The target is a DUF3127 domain-containing protein from Verrucomicrobiota.

Target sequence: MYEMVGSVKLIEETQTFSSGFSKREFVITTEDKYPQDVKFEATKEKIEQVDRLKEGDHVKVSFNIRGNEYKGRYYVNLQAWKIENAGGEVSPSLDAAGGSSAPSGGGNLDDLEESPF

Starting antibody Fv, numbered sequentially along each chain: VH: QVQLVESGGGVVRPGRSLRLSCAASGFTLRFYEMNWVRQAPGKGLEWVAYIKYDGSKKYYRDSVKGRFTISRDDSKNTLYLQMNSLRTEDTAVYYCARLFEPPPPLGRPGWESHVWGLGTTVTVSS VL: DIVMTQSPLSLSVTPGEPASISCRSSQSVVYKNGINDLDWYLQKPGHSPQLLIYLGSNRGSGVPDRFSGSGSGTEYTLKISRVEAEDVGVYYCMQDNEFPYTFGQGTKLEIK

Structure prediction before any mutation:
């Protein structure tokens, strides 16, 4: 389970594929000494959480790392499954520390049902 | 924005050579496999040649193998097709093309789209 | 070589009516993990080909939603829900599952 805290920098328009799947991308800027601009995507019903974001919002993003291969090209996407208001002080999340592998409850991983591959 | 423009076509007699160029703009050629596709007058599309993004693999249709050489100069963002020992059946419009797009969840719609060039005409006649 | 066979080879359609073009491959054009290595192109009179559908069912950028692709394995279909005058041209399917890449014969669409 991975988590990241930052401020929303950019929210892209929802992209709808002809197969019926949709995704929405957004970028957060991390709040450490060397800020990083990190792009996430949300799919299906999780897009509603992105729809509620505004630039400048301070958020905690829970995400999976998705790796894929197609014709010798390797892709990595950060798939957001929960976006929470992180108002107040920024603190290191214990849930993200140390590479915890504990799976979350069932519904949050349901995006596997719509594997584009 | 994203564009492919071919040049180097012309009229030549059988047995002669031509080199086609394909100038890419709006994207970096070095990241993409590239193809040549041709179309004889009044006929369908016919794939001719392929080159991998790093140049390590090249494939050709059988009828041009040994006569045509696909190459790339990534510093000039340009694809080439050297056509030797031309035959009348090589008469066609030649297109360069980027014919790759990742499955939707992996890519962005419109960013890594297929791209076809404008075409350049090669006529081989006695 | 994978032979791509289109049907019909010619189509005459009244504006506003649907059209359907099939493409059959002599062997499966499915990549591992189930990706269909099958594209559809339109070549309008006097123009270069342009992408309509990639990987079996995905519309290319800027392609109107009246175009749809379906199929798997060896059987693929392009549908136009309501044909418009600008849809005139020759439609090609292409496989890039294995070399040599091969196209169907083309289907000429005309307005009746």

All structures here are computed, and every statement about binding is a prediction drawn from a modeled interface rather than a measurement.

## Positive charges in CDR-L1

What happens when VL takes Y to K at position 31 and D to R at position 37? VL Y31 hydrogen-bonds to target E69 and the K71 backbone and rests on Y70 and K71, while VL D37 bonds to target Y70 and K71.

The mutant is predicted to impair binding, so the starting design stays. No reliable pose emerges, but two positive charges near target K71 are plausibly repelled.

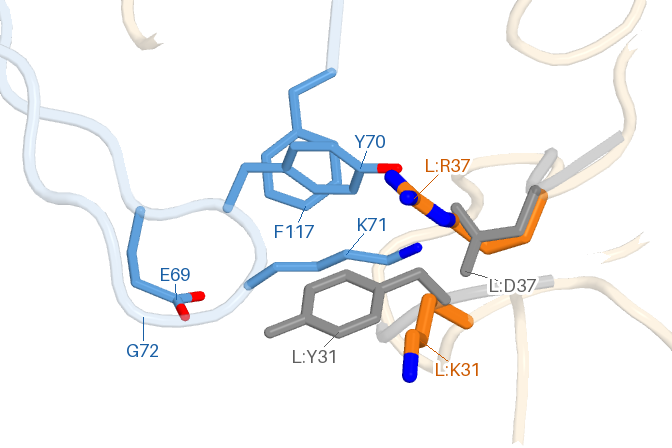
VL Y to K at position 31 and D to R at position 37 are overlaid on the earlier pose, with old side chains gray, new ones orange, and target residues including Y70 and K71 blue. These views use one predicted model apiece and draw its polar contacts as dashes; the discussion ignores those that don't recur across predictions.

## Larger side chains in CDR-H3

How does VH fare with G to F at position 107 and P to Q at position 109? The glycine grazes target K23, and the proline lies against target F17.

Together they are predicted to improve binding, giving the best design so far. VH F107 covers target Q15 and F17, and VH Q109 meets target E12. The added packing may outweigh the salt bridges that VH R108 loses.

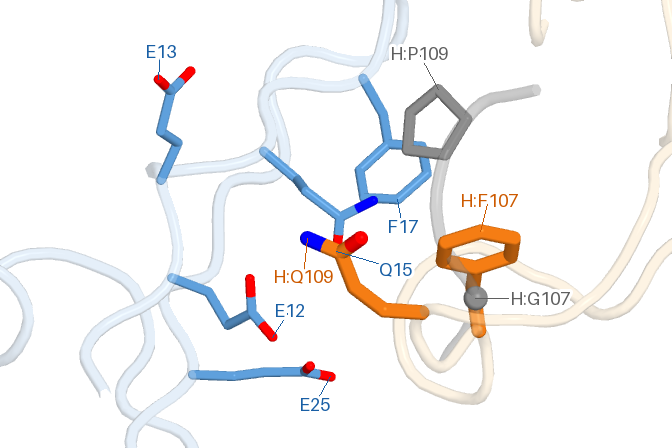
VH G to F at position 107 and P to Q at position 109 appear near target E12, Q15 and F17, with the old binder overlaid on the new pose.

## Both first loops

What about F to E at position 31 in VH, with I to Y at position 35 in VL? VH F31 hydrogen-bonds to target R73 through its backbone, and VL I35 touches target Y70.

Predicted binding is about the same, and neither mutation is kept. Both contacts survive, which may explain why.

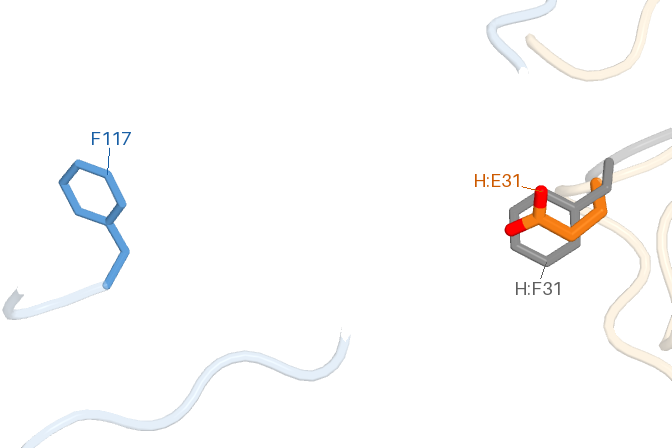
VH F to E at position 31 is shown with target F117.

## Opposite charges in CDR-L1

What follows from VL Y to D at position 31 and N to R at position 33? The tyrosine spans target E69 to K71, while the asparagine only brushes E69.

This pair is predicted to impair binding severely and is dropped. The pose is too uncertain to read, though losing the tyrosine ring is a likely cost.

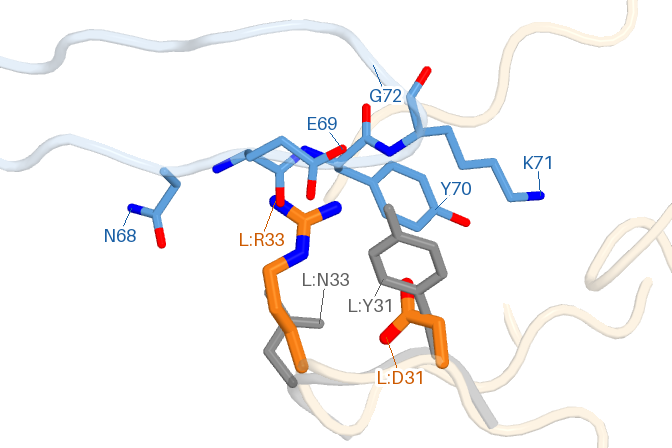
VL Y to D at position 31 and N to R at position 33 are overlaid on the earlier pose beside target E69, Y70 and K71.

## Moving an acid within VH

What if VH combines F to E at position 31 with E to I at position 101? The first site has its backbone bond to target R73, and the second skims target Y70.

The combination is predicted to improve binding, and both mutations carry forward. Their own contacts are unchanged and do not explain the gain. VH P105 and R108 now hydrogen-bond to target N77, so CDR-H3 may have settled differently.

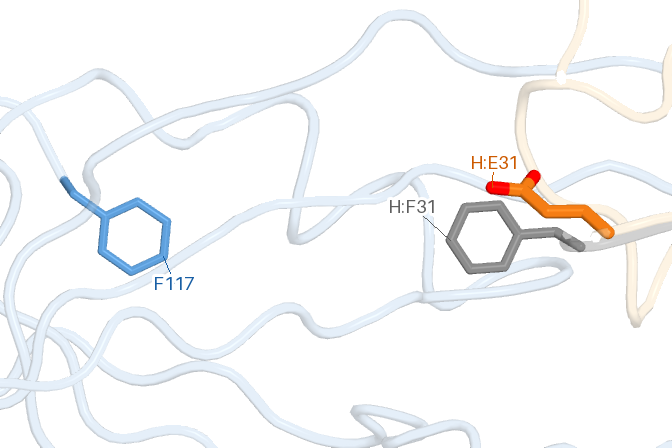
VH F to E at position 31 appears alongside target F117.

## Leucine and histidine in CDR-H3

What do VH F to L at position 100 and L to H at position 106 do? VH F100 sits against target Y70, K71 and R73, and VH L106 against target N68 and Y75.

They are predicted to impair binding sharply and are set aside. The histidine gains hydrogen bonds to target N68 and N77, but VH R108 loses its bond to N77, and VH L100 misses target K71. New polar contacts apparently cannot repay those losses.

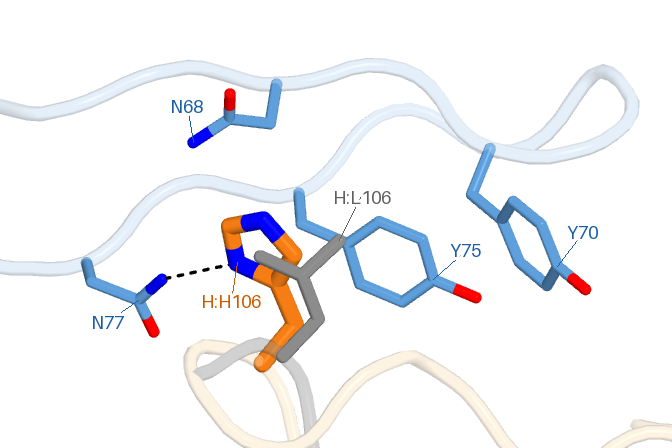
VH L to H at position 106 is shown among target N68, Y75 and N77.

## Two smaller side chains

How about L to V at position 106 in VH, plus Y to A at position 54 in VL? The leucine contacts target N68 and Y75, while the framework tyrosine hardly reaches target F17.

The mutant is predicted to impair binding greatly and is not kept. Valine retains only target Y75, alanine has no lasting contact, and VH R108 loses its bonds to target V76 and N77. Shorter side chains may leave CDR-H3 poorly supported.

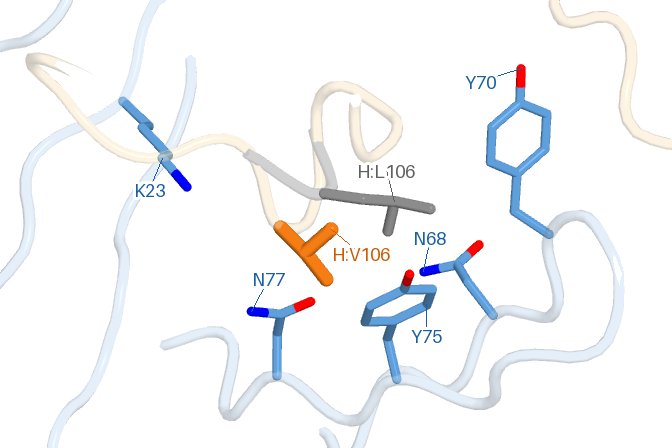
VH L to V at position 106 is drawn with target N68, Y75 and N77.

## Around target F17 and S19

What comes of VH P to R at position 104 and VL N to S at position 58? The proline nestles against target F17 and F21, and the asparagine hydrogen-bonds to target S19.

The best design so far stands, as these mutations are predicted to impair binding strongly. Arginine merely grazes target F17, and serine target S18. A compact, nonpolar ring probably suits this aromatic patch better than a flexible, charged chain.

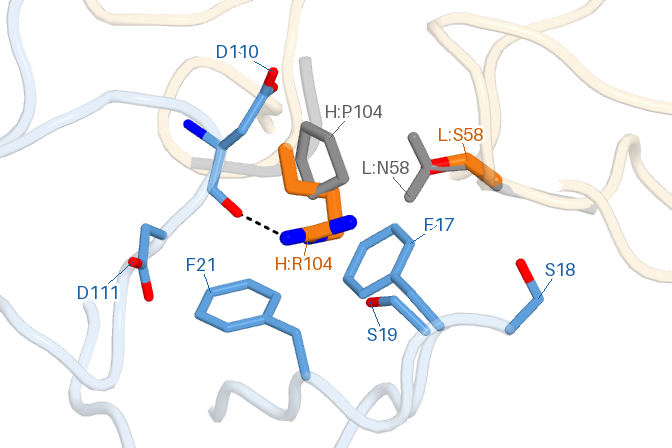
VH P to R at position 104 and VL N to S at position 58 appear near target F17, S19 and F21, with the old binder overlaid on the new pose.

## Proline and isoleucine

What changes with VH Q to P at position 109 and VL L to I at position 55? The glutamine by now has no stable target contact, and the leucine lightly touches target Y70.

This mutant is predicted to improve binding and becomes the best design so far. VL I55 packs against target Y70, perhaps helped by branching nearer the backbone. The restored proline holds no steady contact but may stiffen its loop.

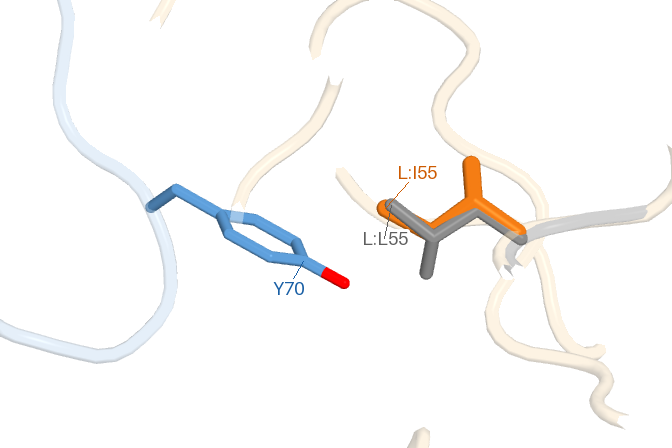
VL L to I at position 55 is shown beside target Y70, with the old binder overlaid on the new pose.

## Two aromatics in CDR-H3

What if VH takes F to L at position 107 and W to Q at position 111? The phenylalanine covers target Q15 and F17, and the tryptophan lies against target R73.

The pair is predicted to impair binding, so both rings stay. Leucine keeps target F17 but loses Q15, and glutamine scarcely reaches target R73. Broad rings likely cover these surfaces better.

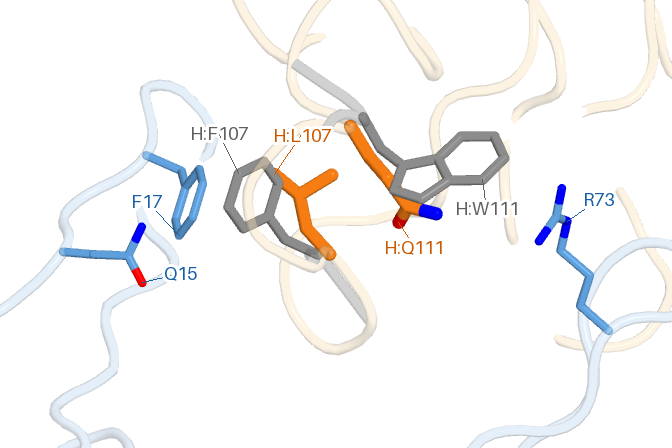
VH F to L at position 107 and W to Q at position 111 are shown with target Q15, F17 and R73.

## Changing the charge of CDR-H3

How does VH respond to L to E at position 106 and R to G at position 108? The leucine touches target N68, Y75 and F117. The arginine, near target K23, leans on Y75 and bonds to N77 and the V76 backbone.

These mutations are predicted to impair binding heavily and are discarded. The pose shifts, with VH E106 meeting target F21 and VH F100 leaving target Y70 and K71. Losing two anchors probably unseats the loop.

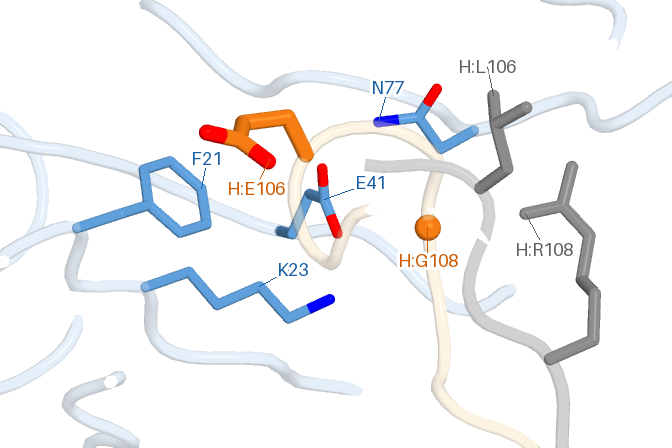
VH L to E at position 106 and R to G at position 108 appear near target F21, K23 and N77, with the old binder overlaid on the new pose.

## Both second loops

What is the effect of VH Y to Q at position 53 and VL R to E at position 59? The tyrosine rests on target R73, while the arginine touches target S18 and bonds to it through the backbone.

The mutant is predicted to impair binding by a wide margin and is left behind. Glutamate keeps the S18 contacts, but glutamine only brushes target R73. Losing a ring against that cation may matter, as may the charge reversal.

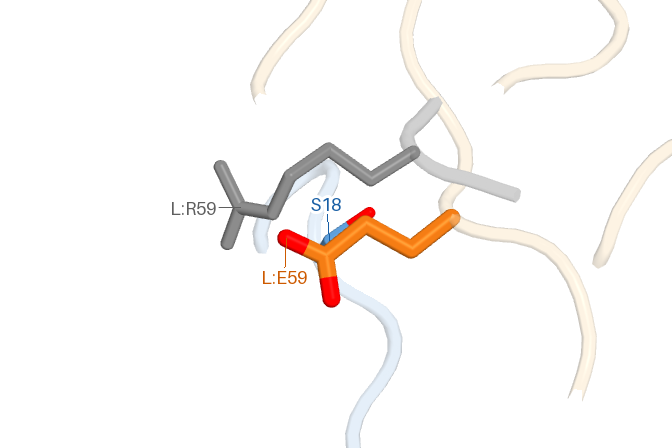
VL R to E at position 59 is shown beside target S18.

## Valine and tryptophan

What about VH P to V at position 105 with VL I to W at position 55? The proline contacts target F21, P116 and F117 and makes a backbone bond to N77. The isoleucine meets target Y70.

Predicted to impair binding severely, the pair is dropped. Valine only packs against target N77, and tryptophan hydrogen-bonds to target Y70. VH F107 and R108 also lose contacts, suggesting a disturbed loop.

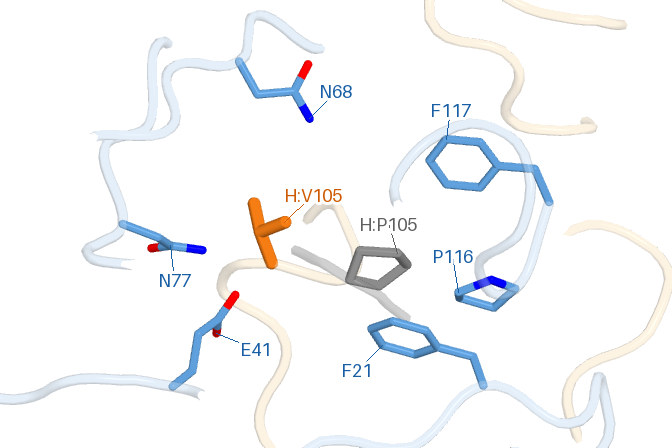
VH P to V at position 105 is drawn among target F21, N77, P116 and F117.

## Arginine and phenylalanine in CDR-H3

Where do VH P to R at position 102 and L to F at position 106 lead? The proline skims target Y70 and Y75, and the leucine sits against target N68, Y75 and F117.

They are predicted to impair binding greatly, and neither is kept. Both new side chains reach target Y75, but VH F106 misses target F117, and VH P105 loses its bond to target N77. The extra bulk may displace the loop.

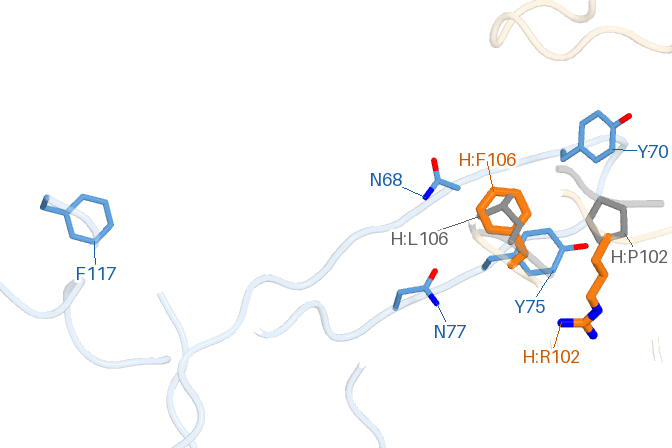
VH P to R at position 102 and L to F at position 106 appear with target N68, Y70 and Y75.

## Alanine and glycine in VL

What happens with VL Y to A at position 31 and R to G at position 59? The tyrosine engages target E69, Y70 and K71, and the arginine target S18.

The mutant is predicted to impair binding sharply and is set aside. Alanine makes no lasting contact, and glycine keeps only the backbone bond to target S18. Lost side-chain contact is the likely cause.

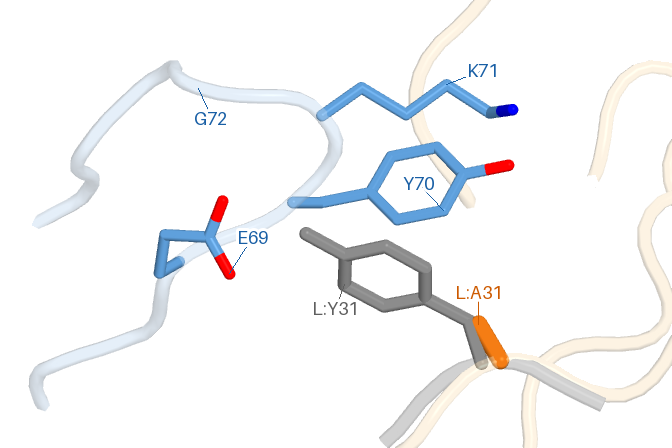
VL Y to A at position 31 is shown with target E69, Y70 and K71.

## Around target K71

How do VL Y to M at position 31 and D to Y at position 96 fare? VL Y31 covers target E69 to K71, and VL D96 holds K71 by a salt bridge and a backbone bond.

Together they are predicted to impair binding strongly, leaving the best design so far unchanged. Methionine touches target Y70 and the new tyrosine target K71, but the polar bonds vanish. Packing alone seems insufficient here.

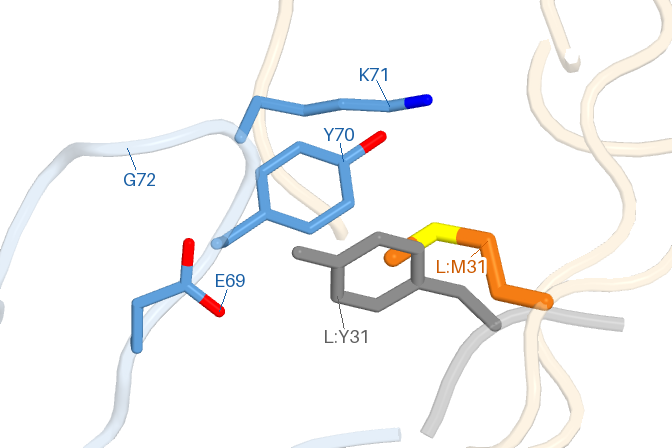
VL Y to M at position 31 appears beside target E69, Y70 and K71.

## Serine and glutamate in VL

What of VL N to S at position 33 and D to E at position 96? The asparagine grazes target N68, S115 and F117, and the aspartate pairs with target K71.

Predicted binding is essentially unchanged, and the mutant is not adopted. Serine has no steady contact, while glutamate preserves both bonds to target K71, suggesting that charge matters more than length.

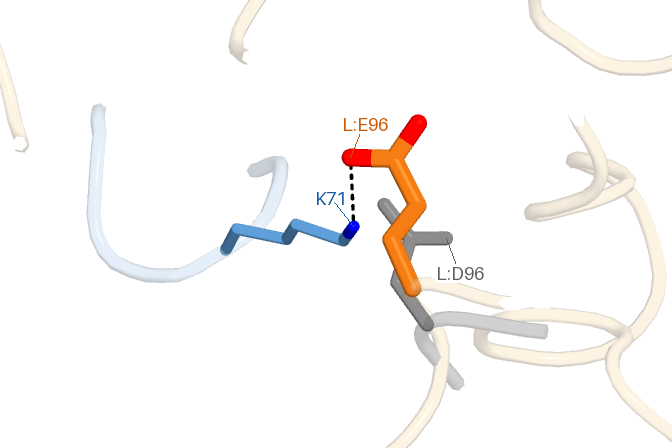
VL D to E at position 96 is shown with target K71.

## What this target wants

The overall best design: VH: QVQLVESGGGVVRPGRSLRLSCAASGFTLREYEMNWVRQAPGKGLEWVAYIKYDGSKKYYRDSVKGRFTISRDDSKNTLYLQMNSLRTEDTAVYYCARLFIPPPPLFRPGWESHVWGLGTTVTVSS VL: DIVMTQSPLSLSVTPGEPASISCRSSQSVVYKNGINDLDWYLQKPGHSPQLLIYIGSNRGSGVPDRFSGSGSGTEYTLKISRVEAEDVGVYYCMQDNEFPYTFGQGTKLEIK

It is predicted to bind far better than the start. VH carries F to E at position 31, E to I at position 101 and G to F at position 107, and VL carries L to I at position 55.

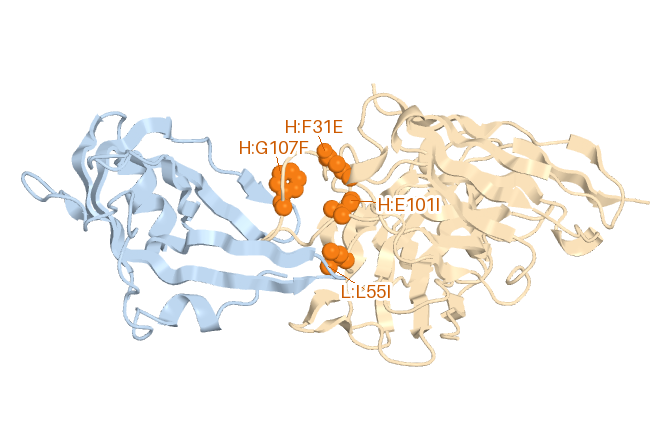
The final complex shows the target in pale blue, the binder in pale orange, and side chains that differ from the start as orange spheres.

Because mutations come in pairs, preferences at single positions are inferences. Around target E69, Y70 and K71, the predictions favor tyrosine at VL 31, acids at VL 37 and 96, and isoleucine at VL 55. Around target R73, they favor the rings of VH Y53, F100 and W111, alongside a salt bridge from VH E33.

In CDR-H3, they favor prolines at VH 104 and 105 and phenylalanine at VH 107 for the patch around target F17 and F21. Leucine at VH 106 fits target N68 and Y75, and arginine at VH 108 bonds to target V76 and N77.

The predictions argue against replacing VL Y31, removing the acids near target K71, stripping the rings from around target R73, or making VH L106 smaller, bulkier or polar.